# Exploring a nanobody's interface with a ribbon-helix-helix protein

The starting design is a 117-residue nanobody whose three binding loops, the CDRs, sit against a helix and adjoining loop of its target, a ribbon-helix-helix domain-containing protein from Rhodospirillales.

Target: MLKIVCGEKPLSHRFQNIQSRLQSRNVTICGHRTSLRLEGDVWSALEEICIRENKSVHAVCELIEERRVGSSRTAAVRAYILTYFRAAASESGHVQAGHGSMKQVKNQAPASDQTCVNTEIRVNL

Starting design: QVQLVESGGGLVQPGGSLRLSCAASRSLSSAVYVGWYRQAPGKERESVASHWSDGRLEYADSVKGRFTISRDNAKNTVYLQMNSLKPEDTAVYYCTTWYREEGGLSWGQGTQVTVSS

The two are predicted to dock like this:
């Protein structure tokens, strides 16, 4: 049972399906309706925080507003989201996500190293 | 407003298995999140298993490898398969969903699970 996987793991966590188009949605902060323009994936991340905290988007935005100093409201929201998820990061989580395995696409054109695929390969499709 | 009805709880010996079911009154295919929480006596309600709309499954560390969340969109039903049950799993189990624009999690009435010899 000799399988040499001539290969680099694909970047399974990486840039697929990134939703970066700005979308506007209304939120209510302390009784005042306002509009936020955030990228689609940023809205999805904020929604996930709302679910995990069991709070409305309005309540979360209100908490962020209470701590906002010297930045735009959207910058504060993005920073909060980033900090929220980074606080939950773990080394095992990075490993399970495949972090540390990014490939250099330009440097993969030469196929000479692929001649090393000479062991038995258990292919999980 | 979605209505969630849990069933399948009961008394079981340690090492046993139970399958909880949760019938939803709205299509689960439009839910952003579906999950199971539990609340043991004297403890805060905690997340047990989560099924996100993007396909991610998450489990509390205490139940990983023993519990499996799944769903059947045709039946609008969420399941929690619980194997190798321990006395520490004794709690009221709640089905929960999040639909966009609802402003919070929707909860079922809960079903009691008791693991005792």
């Amino acid at each position: 049972m000799l399988k040499i996987v001539c290969g680099e793991k694909p970047l399974s966590h990486r840039f697929q399906n990134i939703q970066s188009r700005l979308q506007s949605r209304n939120v209510t902060i302390c009784g005042h309706r306002t509009s936020l323009r955030l990228e689609g994936d940023v809205w999805s991340a904020l929604e996930e925080i709302c679910i995990r905290e069991n709070k409305s988007v309005h309540a979360v935005c209100e908490l962020i507003e209470e701590r906002r100093v010297g930045s735009s409201r959207t910058a504060a929201v993005r920073a909060y989201i980033l900090t929220y998820f980074r606080a939950a990061a773990s080394e095992s989580g990075h490993v399970q996500a495949g972090h540390g395995s990014m490939k250099q696409v330009k440097n993969q054109a030469p196929a000479s190293d692929q001649t090393c695929v000479n062991t038995e390969i258990r292919v999980n499709l | 407003q979605v209505q969630l009805v849990e069933s399948g709880g009961g008394l079981v010996q340690p090492g046993g298995s139970l399958r909880l079911s949760c019938a939803a009154s709205r299509s689960l295919s439009s839910a952003v999140y579906v999950g199971w929480y539990r609340q043991a006596p004297g403890k805060e309600r905690e997340s047990v298993a989560s099924h996100w709309s993007d396909g991610r499954l998450e489990y509390a560390d205490s139940v990983k490898g023993r519990f499996t969340i799944s769903r059947d969109n045709a039946k609008n039903t969420v399941y929690l398969q619980m194997n190798s049950l321990k006395p520490e799993d004794t709690a009221v189990y709640y089905c929960t969903t999040w639909y966009r624009e609802e402003g919070g999690l929707s909860w079922g009435q809960g079903t009691q699970v008791t693991v005792s010899s």

All structures and binding effects here are computed, and would need experiments to confirm them. Residues are numbered sequentially, without an antibody scheme.

The target's I51 forms a hydrophobic center, surrounded by the binder's V32 and Y33 (CDR1), W52 (CDR2) and W98 (CDR3). Around it, binder R56, E58 and R100 form salt bridges with target E48, R52 and E47, respectively. Binder L105 reaches the target's loop at N54.

## W98→L and R100→H

Can the design with W98→L and R100→H out-bind the starting design?

Prediction: No, it falls short.

Binder W98 hydrogen-bonds to target E47 and lies against E47, C50 and I51, while the smaller leucine reaches only I51. H100 trades arginine's salt bridge for hydrogen bonds to target R25 and E47, and the nanobody shifts. Either replacement could be responsible. The starting design remains the running best.

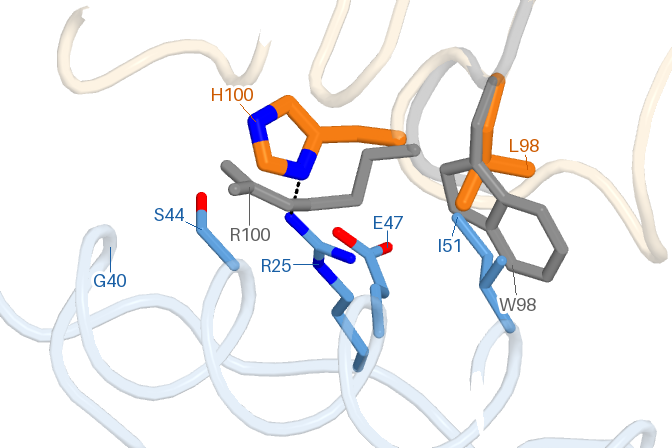
W98→L and R100→H near target R25, E47 and I51, with the old binder overlaid on the new pose, old side chains gray, new ones orange and target residues blue. The close-ups each come from a single predicted structure, whose polar contacts are dashed; the text goes by what most predictions agree on, which may be fewer bonds.

## V32→A

Is the V32→A design a stronger binder than the running best?

Prediction: No, far weaker.

Binder V32 rests against target E47 and I51. With alanine, no reliable binding arrangement emerges, perhaps because a lone methyl group covers too little of the helix. Valine stays.

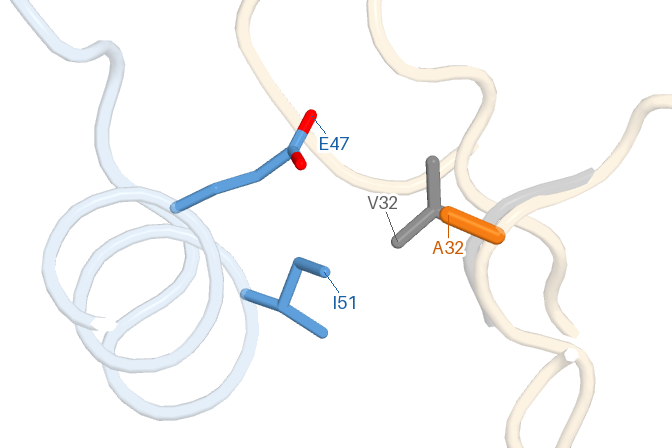
V32→A overlaid on the earlier pose, beside target E47 and I51.

## Y33→K

Does Y33→K weaken or strengthen the binder's grip?

Prediction: It weakens it greatly.

The binder's Y33 lies against target I51, and the lysine design cannot be placed with confidence. A flexible, charged side chain is probably a poor substitute for a ring beside this hydrophobic residue. Tyrosine stays.

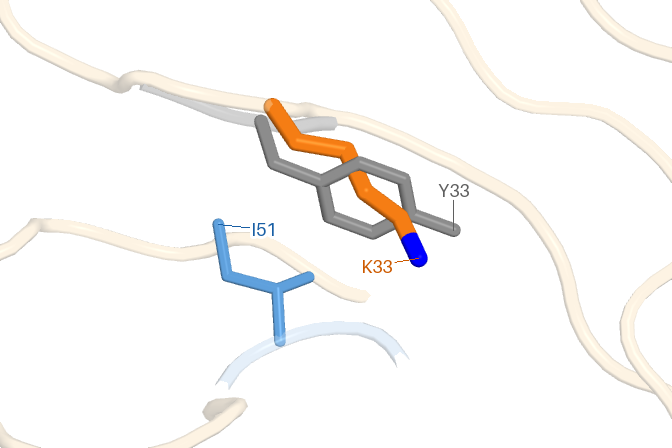
Y33→K overlaid on the earlier pose, beside target I51.

## R100→S

Is the R100→S design a stronger binder?

Prediction: No, it binds about as well.

Serine replaces the salt bridge to target E47 with a hydrogen bond, and binder L105 loses its backbone hydrogen bond to target N54. Removing a positive charge near the target's R25 may offset those losses. The running best keeps arginine.

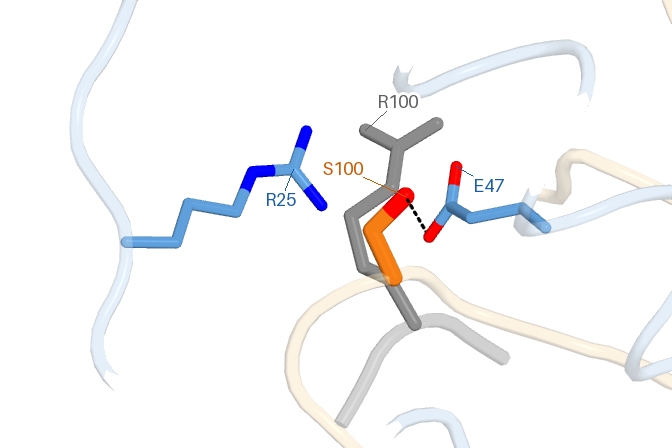
R100→S with target R25 and E47.

## V32→R

Does V32→R sacrifice binding strength?

Prediction: No, strength is preserved.

Valine's packing against target E47 and I51 gives way to a salt bridge with E47. Unlike alanine, arginine seems to offer something in return for the lost contact. With no net gain, it is not carried forward.

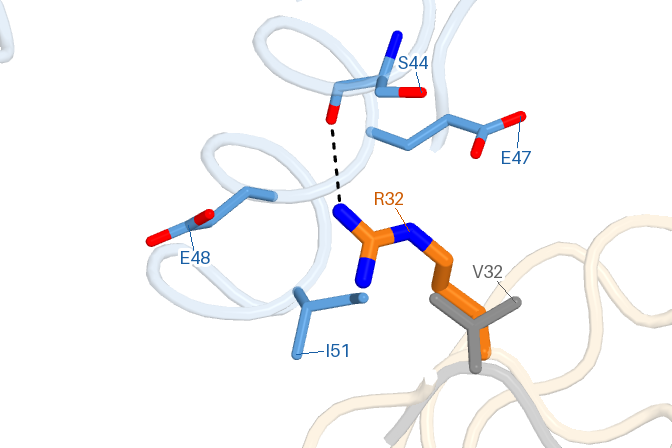
V32→R with target S44, E47, E48 and I51.

## R56→H and E58→W

Can the design with R56→H and E58→W out-bind the running best?

Prediction: No, it falls far short.

These CDR2 positions pair with opposite charges on the target helix, E48 and R52. Mostly neutral histidine and bulky tryptophan remove that match, and no dependable pose is found. Their separate effects are unknown, and both are discarded.

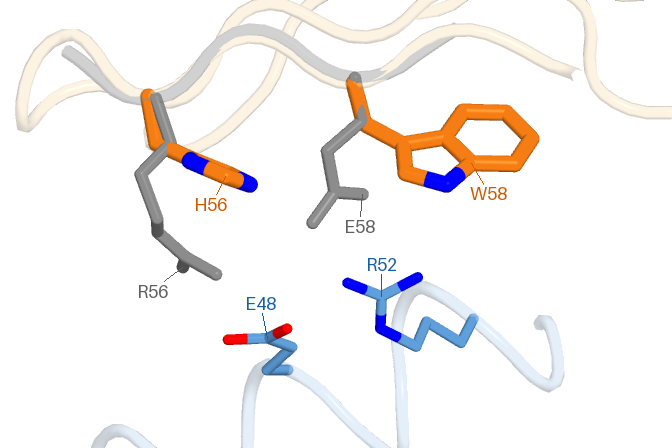
R56→H and E58→W overlaid on the earlier pose, beside target E48 and R52.

## G104→D

Is the G104→D design a stronger binder than the running best?

Prediction: No, roughly equivalent.

In CDR3, G104 only grazes target N54. Aspartate settles against target S56, and binder G103 gains a backbone hydrogen bond with target V57. However, binder V32 loses contact with target I51, and binder L105 loses its hydrogen bond to N54. The changes appear to cancel, and glycine stays.

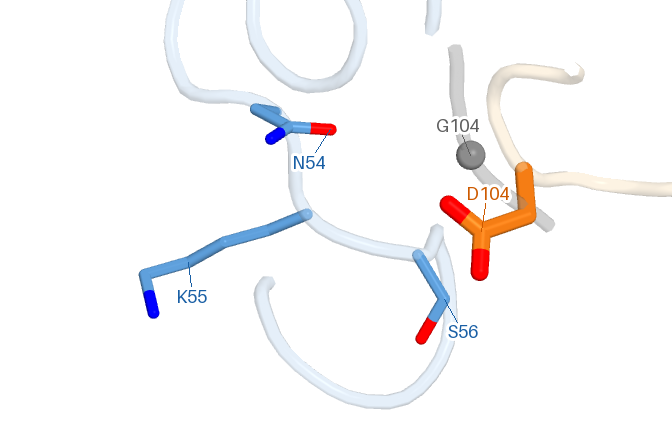
G104→D with target N54, K55 and S56.

## Y33→D

Does Y33→D tighten or loosen the grip on the target?

Prediction: It loosens it sharply.

As with lysine, the ring against target I51 is gone and no convincing pose remains. Since both charges fare badly, the likely problem is exchanging a broad packing surface for a group that prefers water. Tyrosine stays.

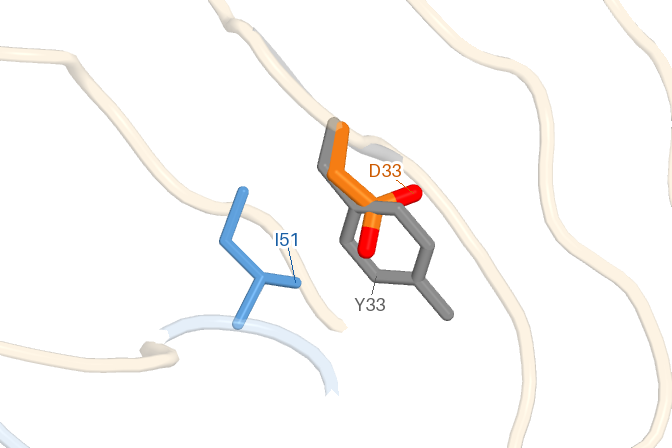
Y33→D overlaid on the earlier pose, beside target I51.

## G103→N

Is the G103→N design a stronger binder?

Prediction: No, it is a much weaker binder.

G103 in CDR3 only brushes target K55 and S56, yet asparagine leaves the nanobody without a reliable placement. Those faint contacts do not explain the drop. The replacement is set aside.

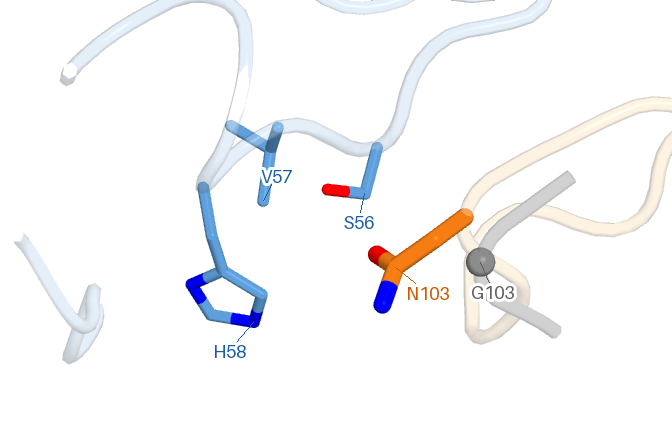
G103→N overlaid on the earlier pose, near target S56, V57 and H58.

## L105→I

Does L105→I sacrifice binding strength?

Prediction: Yes, a great deal of it.

Binder L105 leans on target N54 and hydrogen-bonds to it through the backbone. Isoleucine is the same size but yields no trustworthy pose. It branches closer to the backbone, which may disturb the shape of CDR3. Leucine stays.

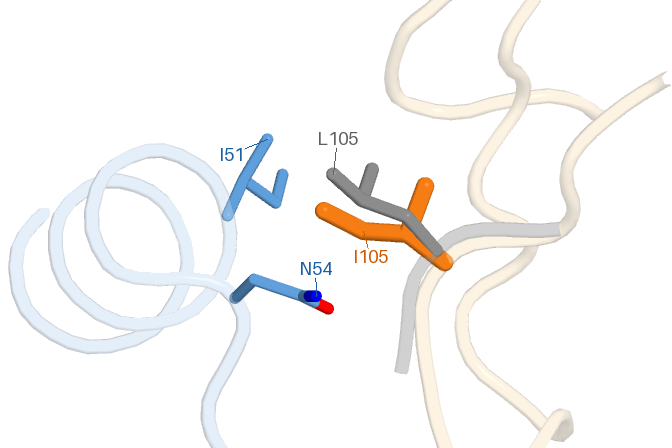
L105→I overlaid on the earlier pose, near target I51 and N54.

## R100→G

Can the R100→G design out-bind the running best?

Prediction: No, it falls well short.

Glycine has no side chain to offer target E47, and the binding arrangement becomes uncertain. Because serine is tolerated, lost charge alone is an unlikely cause. The position may need a polar contact or a less flexible backbone. The starting design still leads.

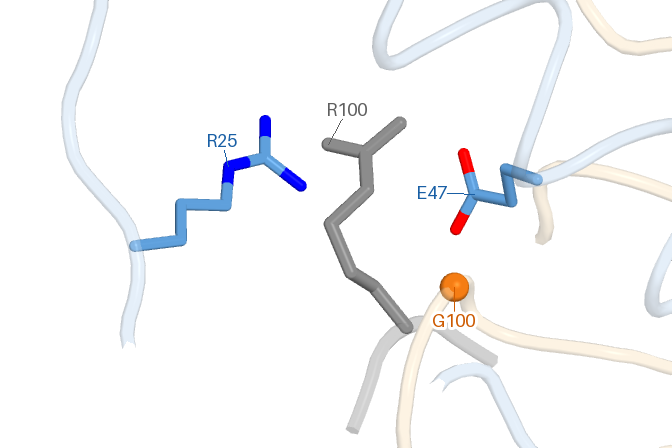
R100→G overlaid on the earlier pose, beside target R25 and E47.

## W98→F and G103→F

Is the design with W98→F and G103→F a stronger binder than the running best?

Prediction: Yes, stronger.

Binder F98 still meets target E47 and I51, though it gives up tryptophan's hydrogen bond and contact with C50. Where glycine hardly touched, F103 nestles against target R25, V57 and H58 and forms a backbone hydrogen bond with V57.

The neighbors adjust too. Binder R100 gains hydrogen bonds to target R25 and S44, while binder L105 takes over from V32 against target I51 and loses its hydrogen bond to N54. The new aromatic patch plausibly helps, but neither replacement is tested alone. Both enter the new running best.

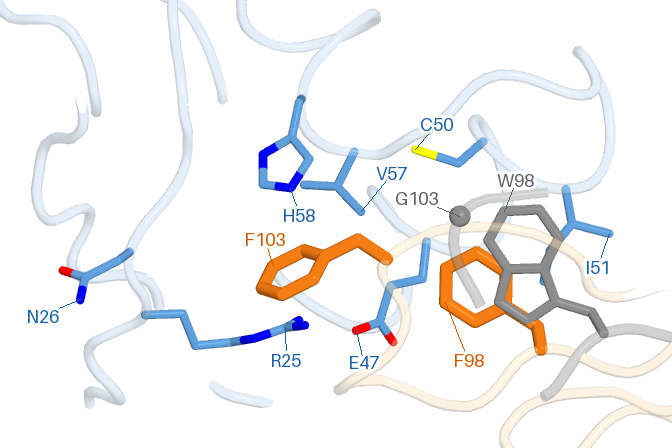
W98→F and G103→F with target R25, E47, I51, V57 and H58.

## G104→E

Does adding G104→E weaken or strengthen the grip?

Prediction: It strengthens it.

Binder G104 now just skims target S56, whereas glutamate sits against it, probably extending the interface beside F103. Aspartate also reaches S56 yet only ties, but that design lacks both phenylalanines, so either side-chain length or the surroundings could matter. E104 joins F98 and F103 in the running best.

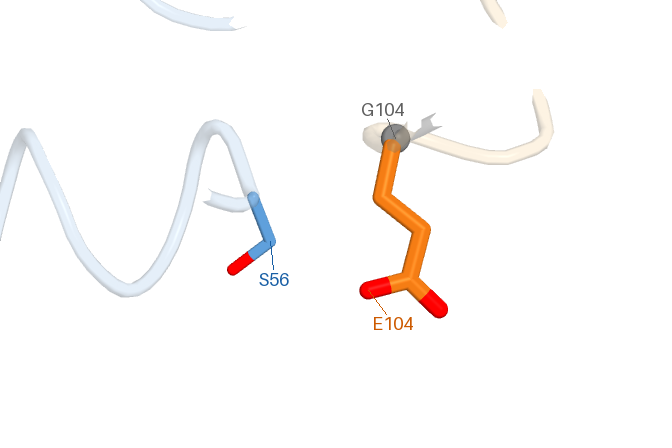
G104→E with target S56.

## F98→G and F103→G

Is the design with F98→G and F103→G a stronger binder?

Prediction: No, it is a far weaker binder.

G98 scarcely reaches target I51, and G103 loses the contacts with target R25, V57 and H58. Binder R100 also loses its hydrogen bond to target S44. Contacts gained elsewhere, including binder E104 against target K55, apparently cannot make up for the missing rings. Both phenylalanines stay.

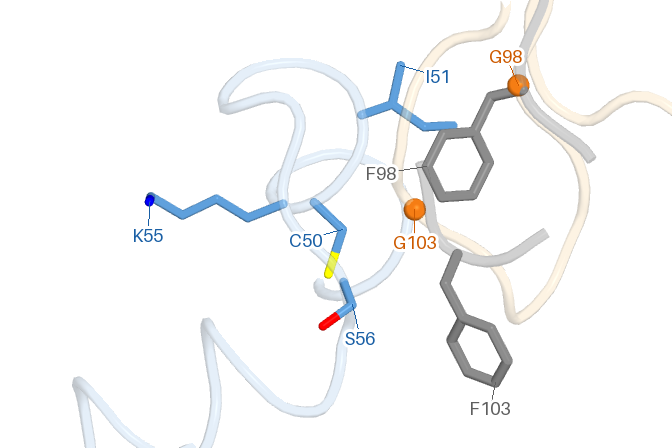
F98→G and F103→G near target C50, I51, K55 and S56, with the old binder overlaid on the new pose.

## R56→K and E104→T

Do R56→K and E104→T sacrifice binding strength?

Prediction: Yes, strength is lost.

Lysine loses arginine's salt bridge to target E48 but remains near the positive R52, presumably keeping the repulsion with less attraction. Threonine still touches target S56. The contacts point toward position 56, although removing glutamate could also contribute. Neither replacement is kept.

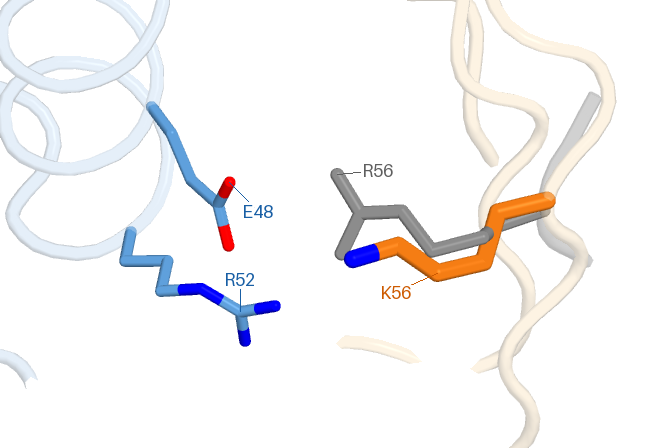
R56→K with target E48 and R52.

## Y33→A and R100→N

Can the design with Y33→A and R100→N out-bind the running best?

Prediction: No, it falls far behind.

Alanine makes only glancing contact with target I51. Asparagine preserves the backbone hydrogen bond to target R25 but loses the E47 salt bridge, the S44 hydrogen bond and arginine's packing. Either change could account for much of the drop, and both are discarded.

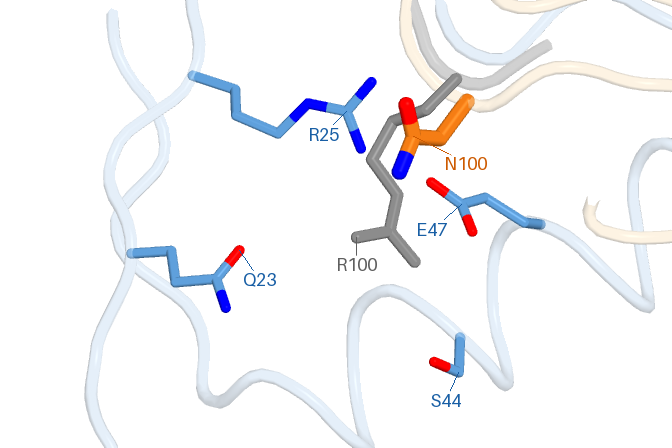
R100→N with target Q23, R25, S44 and E47.

## F103→W

Is the F103→W design a stronger binder than the running best?

Prediction: No, much weaker.

Tryptophan retains the contacts with target R25, V57 and H58, including the backbone hydrogen bond, and even adds target V27. The contacts therefore do not explain the loss, though the larger ring may fit with some strain. Phenylalanine stays.

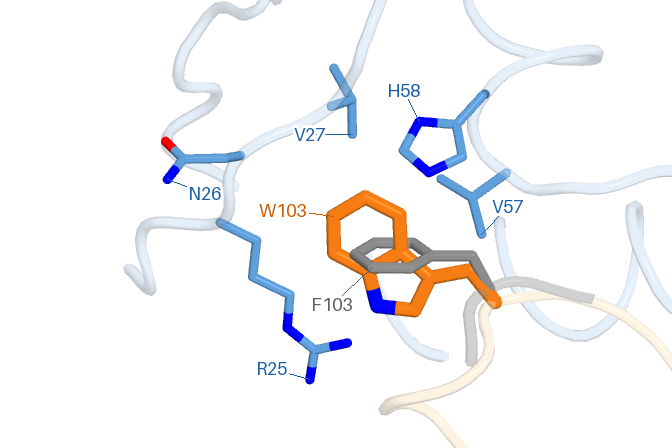
F103→W with target R25, V27, V57 and H58.

## The final design: W98→F, G103→F and G104→E

The best design overall carries these three CDR3 replacements. It is predicted to bind far better than the starting design, with a confidently modelled interface.

Final design: QVQLVESGGGLVQPGGSLRLSCAASRSLSSAVYVGWYRQAPGKERESVASHWSDGRLEYADSVKGRFTISRDNAKNTVYLQMNSLKPEDTAVYYCTTFYREEFELSWGQGTQVTVSS

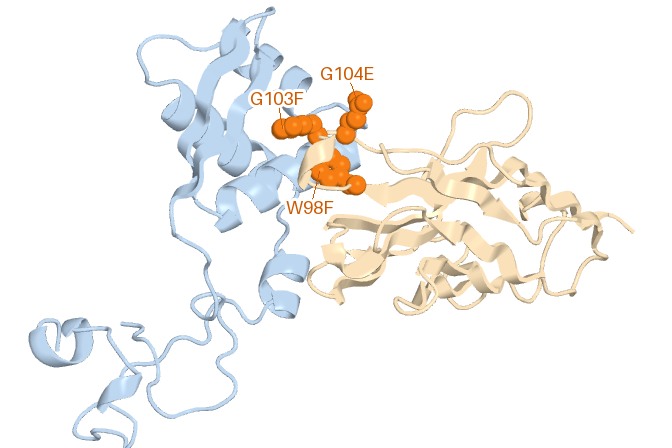
The final complex, with the target pale blue, the binder pale orange and the replaced side chains F98, F103 and E104 as orange spheres.

## What this target wants from a binder

The predictions favor hydrophobic cover over the target's I51, supplied by the binder's aromatic Y33, W52 and F98 together with L105. Around that center they favor matched charges: binder R56 with target E48, binder E58 with target R52, and binder R100 with target E47. In the starting design, serine can also serve at position 100, and arginine at 32.

Beyond the helix, they favor a CDR3 that lays F103 against target R25, V57 and H58, accompanied by F98, and sets E104 against target S56.

The predictions argue against a charge at binder position 33, alanine at 32, glycine at 100, and removing both CDR2 charges or both CDR3 phenylalanines. They also disfavor asparagine or tryptophan at 103 and isoleucine at 105, suggesting that this surface needs the right side-chain shape as well as the right chemistry.